# Side-chain swaps in a minibinder against a Haladaptatus ester cyclase

The target was an ester cyclase from an unclassified Haladaptatus.

Target sequence: MASKATRPLESNADIVRALWETGTYGDYSLVDQYVADDYVEHSAFESEPIRGRDGFRANIEEMRAAFSDIDLTIEDIFAAGDEVALRWRLNAKHTGDLRGIAPTNKPVEISGIEIDRFEDGKVVEAWNQFDSLGMLQQMGALPDEMGS

Starting binder: SKLEFLLPELIAASKILKKLEKLMEEAGEDASEEERKKMKKLLEEIIEKIREILKKIAEEIRRRRER

Backbone model:
């Protein structure tokens, strides 16, 4: 009988949860251990993939620079094979520059799904999706093309 | 334009749907009821996101035709 492996704290799902729960709040202490040097993240909000541990940190720092009062909720997390899927929700306030958009001081609530692929106990690739247009609309900041 | 945000979002969401379908297939008959419920919620969430993106694309196409 093929049964599921015991679920120690170092399971892929536990790693993803820990990375999100520490990194979202500016604690990057787990990155060298659990993010691969050749990490790649695909997101519609980025014109190019996010790369490497430095890219992983920089992407989070961009979010933390733009938003305050950050409240992360991991709604669901599921692992099968070498992949982890999570459904996340983030509540925050737009208090810093976001890619040239001056702070609006408006609250935002965004939700999304991320899929993470693992090799040798490290995340090597990720796909993230969230409603970026909806986020901008909540801030009262619309793409320039709509304004012209 | 809004399409510059919406089209990449559709591609990303479609990729996630495909990967979730693969995850569900890999979990298969060994998944617990709790795990199946989580997978169903993830699937429903991404399908709803795709529907909303398609609605916004249709709205933007209509708006552009009216200008």

All structures and outcomes here are computed predictions, and none was checked by experiment.

## I16V + A31K

I16V + A31K came out behind the starting design in the prediction. The binder's Ile16 had rested on target Ile113, Ile115 and Trp127; the shorter valine lost Ile115 and touched Gln129. Binder Lys31 added a hydrogen bond to the target's Ala79 backbone, perhaps too little to offset thinner hydrophobic packing.

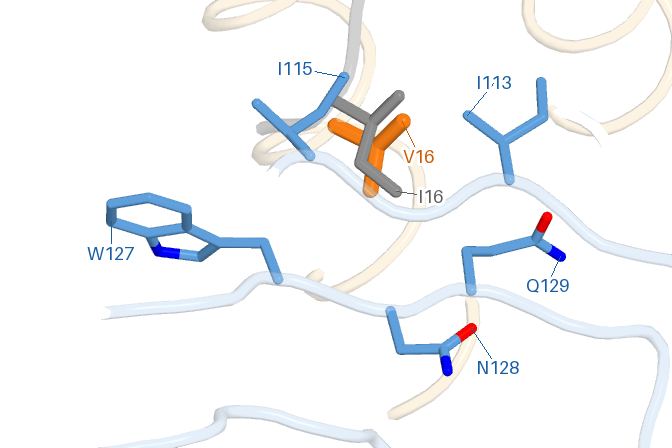
I16V near target Ile113, Ile115 and Trp127, with the old side chain gray, the new one orange and target residues blue. Only one of the repeated predictions is pictured each time, with dashes for its possible hydrogen bonds; the text counts only contacts that most of the models share.

## F5Y + L23G + L42Q + K49E

This variant was predicted to diminish binding sharply, and no reliable complex emerged. The binder's Leu23 had lain against target Ala80 and Glu83, and its Leu42 against Arg87 and Ile113. Losing both leucines plausibly hurt, especially as glycine also weakens helices, but no swap was isolated.

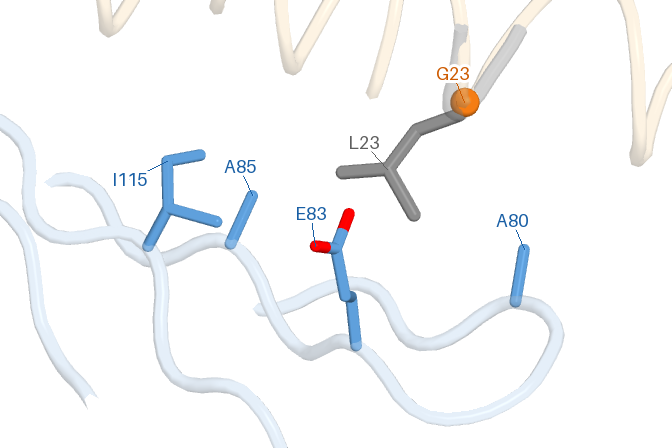
L23G, laid onto the earlier pose, beside target Ala80, Glu83 and Ala85.

## E26F

E26F left the prediction essentially level. On the binder's first helix, Glu26 had only grazed target Ala80 and Gly81. Phenylalanine made fuller contact, apparently to little benefit, and the starting design stayed.

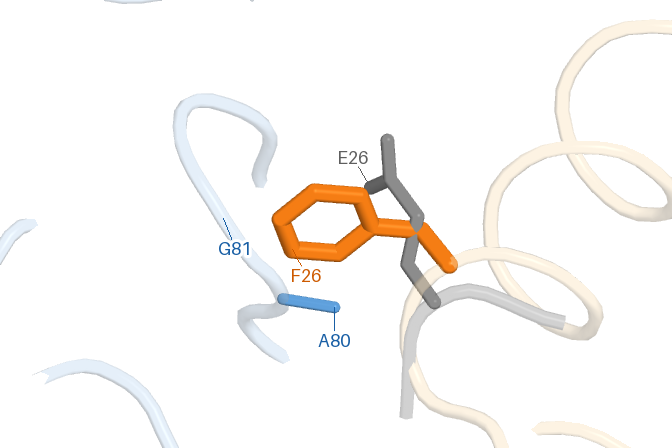
E26F beside target Ala80 and Gly81.

## E9D + E35G

E9D + E35G fell far behind in the prediction, with no dependable placement on the target. The binder's Glu9 had hydrogen-bonded to target Ser132 and Leu133, and its Glu35 had touched Phe78. Either aspartate's shorter reach or a flexible glycine in the second helix could have been responsible.

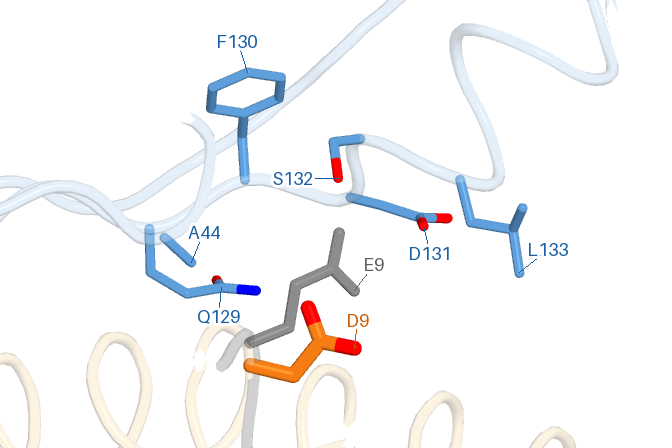
E9D, overlaid on the earlier pose, near target Asp131, Ser132 and Leu133.

## I16L + K41D

Predicted binding dropped steeply with I16L + K41D, and the model could not settle on an arrangement. Leucine branches differently from the binder's Ile16 and may have fitted target Ile113, Ile115 and Trp127 less well. Binder Asp41 should have relieved repulsion from target Arg87, so that charge pairing did not explain the loss.

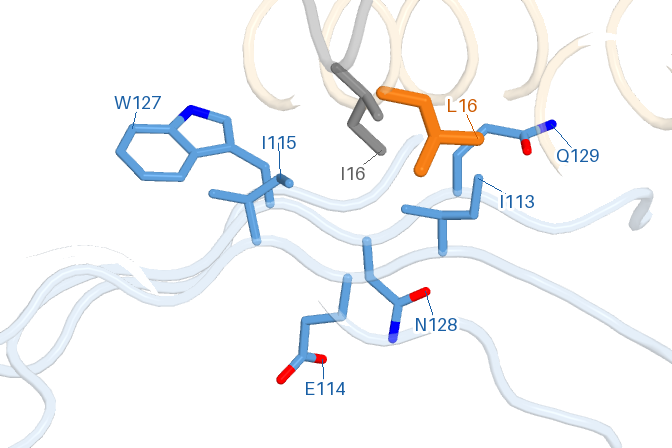
I16L, placed in the earlier pose, by target Ile113, Ile115 and Trp127.

## F5E + E45K

F5E + E45K also came out far behind in the prediction, without a credible complex. The binder's Phe5 had covered target Leu136, a poor partner for glutamate. Binder Glu45 had lain against target Arg87, which could repel a lysine. Either mismatch might have sufficed.

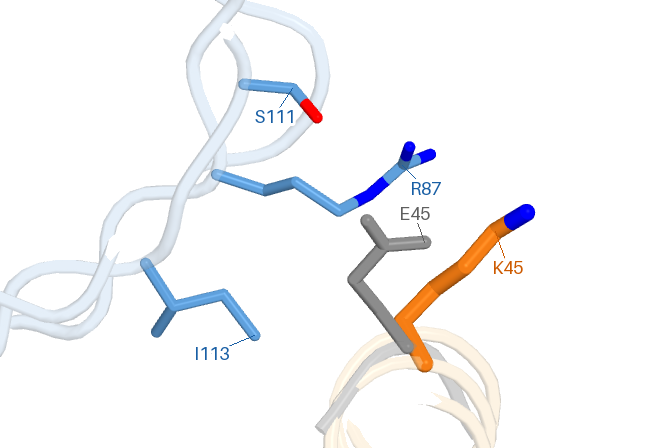
E45K near target Arg87, Ser111 and Ile113.

## E9L + L20P

E9L + L20P was predicted to diminish binding greatly and left the binder's placement uncertain. Leucine could not supply the side-chain hydrogen bonds of binder Glu9. Proline, replacing the binder leucine that touched target Ile115, probably also disrupted the first helix.

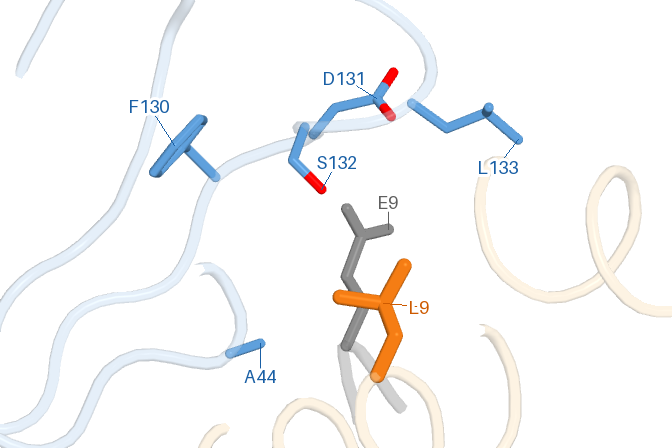
E9L, superimposed on the earlier pose, beside target Asp131, Ser132 and Leu133.

## K41R

K41R came out ahead in the prediction and became the best design so far. The binder's Lys41 had sat near the similarly charged target Arg87. Arginine remained there but also formed a salt bridge with target Asp76, the likely source of the gain. Nearby, binder Lys38 gained a hydrogen bond to the target's Ile77 backbone.

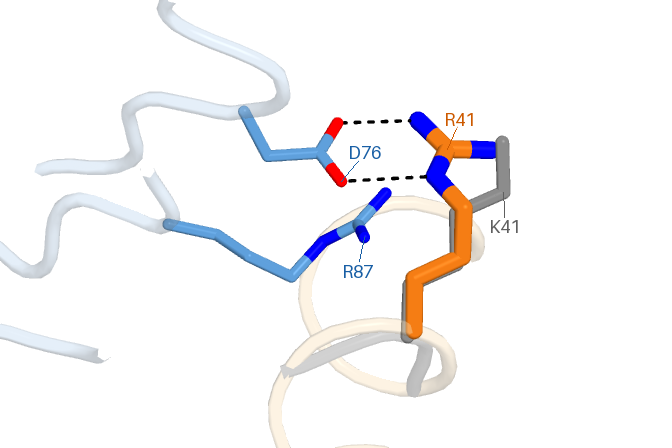
K41R with target Asp76 and Arg87.

## F5Y + E9D

Added to the K41R design, F5Y + E9D made no appreciable predicted difference and was set aside. Binder Tyr5 kept target Leu136 and added Leu133 and Pro143. Binder Asp9 still hydrogen-bonded to target Ser132, but lost Gln129 and lay near negatively charged Asp131. Aspartate's tolerance here cast suspicion on E35G in the earlier pairing.

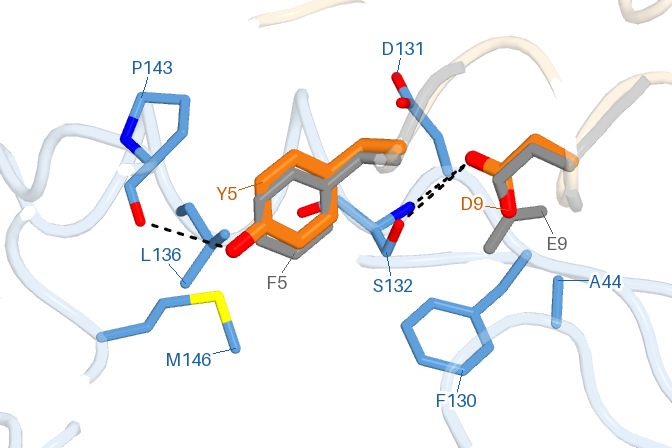
F5Y and E9D near target Asp131, Ser132, Leu136 and Pro143.

## K2R + P8N + I16Y + R63A

The prediction put this variant far behind the best design so far. Binder Tyr16 retained the old isoleucine contacts and hydrogen-bonded to the target's Glu114 backbone, yet binder Ala12 lost target Gln129 and binder Lys15 lost Trp127. The bulky ring may have displaced its neighbors. However, binder Arg2 also left target Leu133 for Pro143 and Asp144, and binder Asn8 loosened contact with Ala44, so the cause remained unclear.

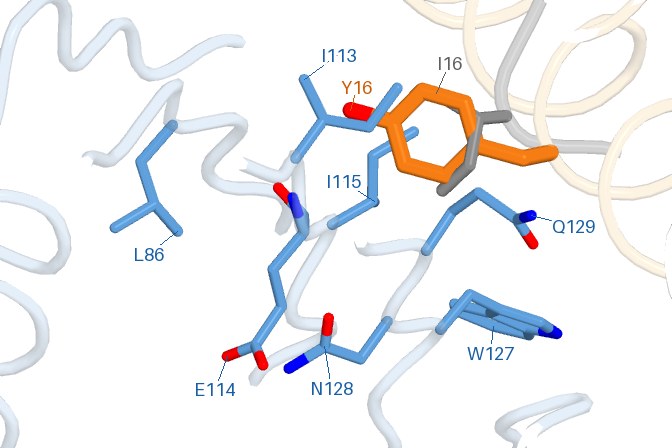
I16Y among target Ile113, Glu114, Ile115 and Trp127.

## K2L + R41W

K2L + R41W was predicted to diminish binding markedly. Binder Leu2 kept target Leu133 and added Met146, but binder Trp41 merely brushed target Asp76. The lost salt bridge seemed the likelier cause, along with lost packing against target Phe78 and Ala85.

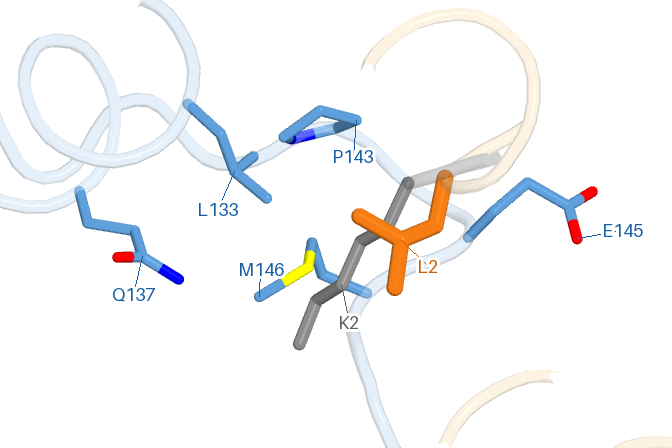
K2L near target Leu133, Pro143 and Met146.

## A12M + L23M + K49Q + K56D

This combination was predicted to boost binding over the K41R design, and all four swaps were carried forward. On the first helix, binder Met12 reached target His42, Ser43 and Trp127, where alanine had touched Gln129. Binder Met23 added target Val84 to leucine's contacts. On the second helix, binder Gln49 kept a hydrogen bond to the target's Ser111 backbone and gained Gln129 and Phe130. Together these apparently outweighed the salt bridge to target Asp131 that K56D removed.

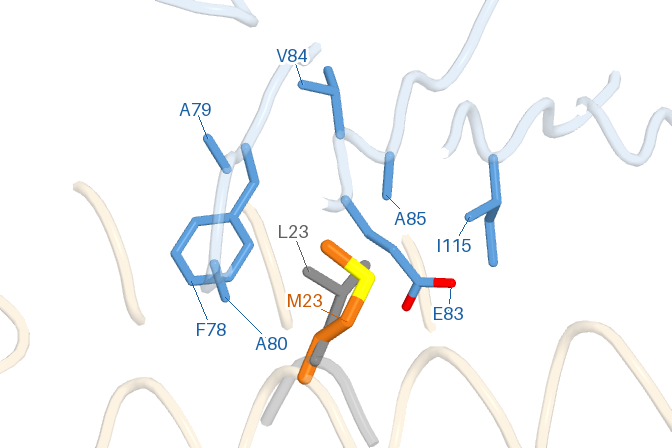
L23M against target Phe78, Ala80, Glu83, Val84 and Ala85.

## R63L

With R63L the prediction hardly moved, and the swap was not kept. Neither side chain made lasting target contact from this position near the binder's C-terminus.

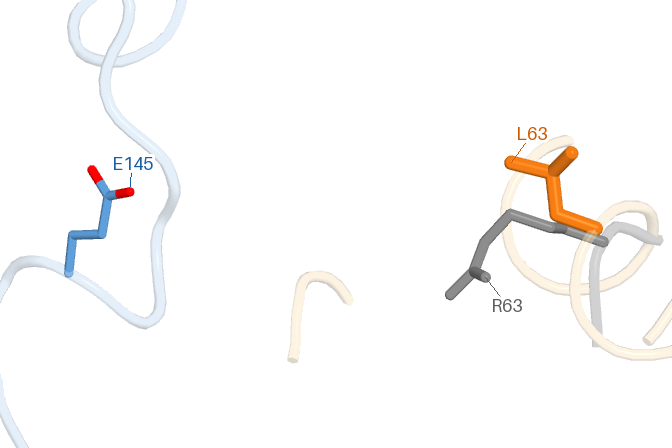
R63L with target Glu145.

## K2L + E52K

K2L + E52K came out ahead in the prediction, becoming the best design so far. Binder Lys2 had scarcely reached target Leu133, whereas leucine settled against Leu133 and Pro143. Binder position 52, previously without steady contact, now formed a salt bridge with target Asp131. Both swaps suited their surroundings, though their contributions could not be separated.

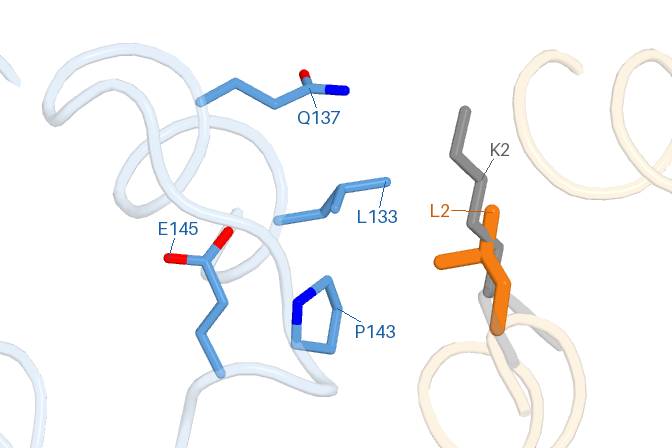
K2L beside target Leu133 and Pro143.

## F5Y + K19A

F5Y + K19A roughly tied with the best design so far in the prediction and was not adopted. Binder Tyr5 gained a hydrogen bond to target Ser132 but lost Leu136. Binder Ala19 gave up lysine's salt bridge to target Glu83 and its packing on Trp127. Either these changes offset each other or neither mattered much.

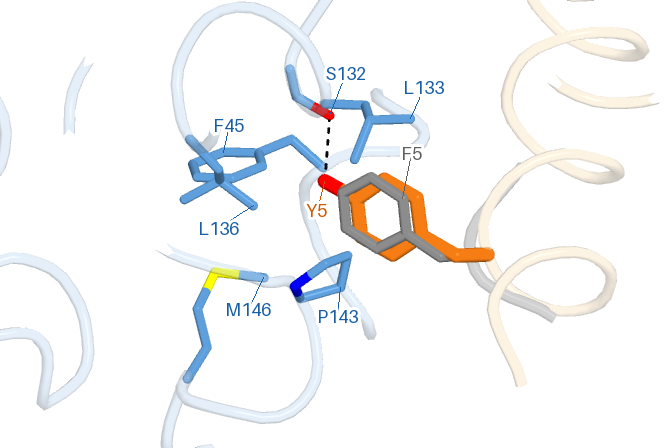
F5Y near target Ser132, Leu133, Leu136 and Pro143.

## A13Q + M23Y + E45Y + Q49I

A large predicted loss followed these swaps. Binder Gln13 still touched target Gln129. Both tyrosines made new hydrogen bonds, binder Tyr23 to target Glu83 and binder Tyr45 to the Ser111 and Gly112 backbone. However, Tyr23 lost target Val84 and Ala85, binder Ile49 could not hydrogen-bond to Ser111, and binder Ile16 slipped off target Trp127. The added bonds apparently could not compensate for a poorer fit.

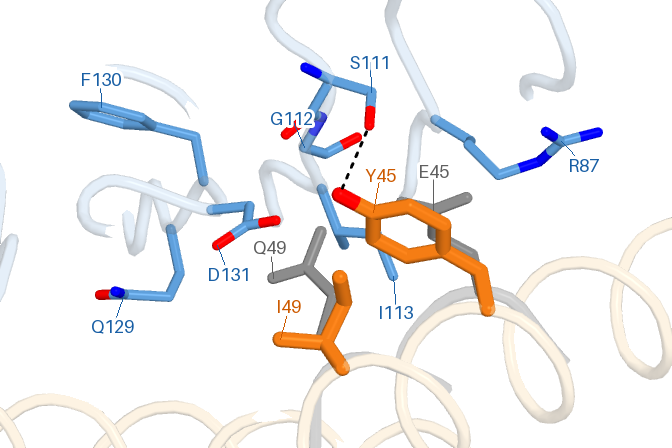
E45Y and Q49I near target Arg87, Ser111, Gly112 and Asp131.

## What the predictions favor on this target

The best design overall carried K2L, A12M, L23M, K41R, K49Q, E52K and K56D. It came out far ahead of the start, with a confidently predicted interface.

Final binder: SLLEFLLPELIMASKILKKLEKMMEEAGEDASEEERKKMKRLLEEIIEQIRKILKDIAEEIRRRRER

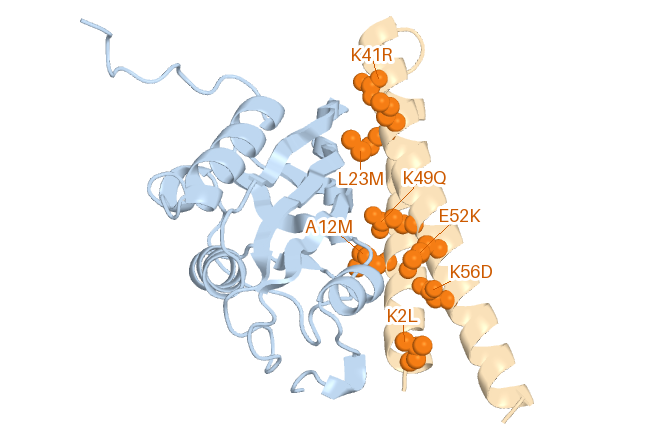
The final complex, with the target pale blue, the binder pale orange and side chains that differ from the start as orange spheres.

The predictions favored aliphatic side chains across the target's strands: binder Ile16, Leu20, Met23, Leu42 and Ile46 covered target Phe78, Ala85, Ile113 and Ile115, with binder Met12 beside Trp127. Every variant replacing Ile16 fell behind, although each carried other swaps. At the binder's N-terminus, leucine at 2 and an aromatic ring at 5 suited the target's hydrophobic Leu133 and Pro143.

Around this packing, the favored design placed positive charges against target acids: Arg41 at Asp76, the only gain isolated by a single swap, and Lys52 at Asp131. Binder positions 9, 45 and 49 carried polar side chains that hydrogen-bonded to target Ser132 or Ser111. Swaps at binder 26 and 63 offered little.

On the evidence of combined swaps, the predictions argued against glycine or proline at the helical contact positions, tyrosine at binder 16 or 23, an acid at 5, lysine at 45 facing target Arg87, and giving up the positive charge at 41.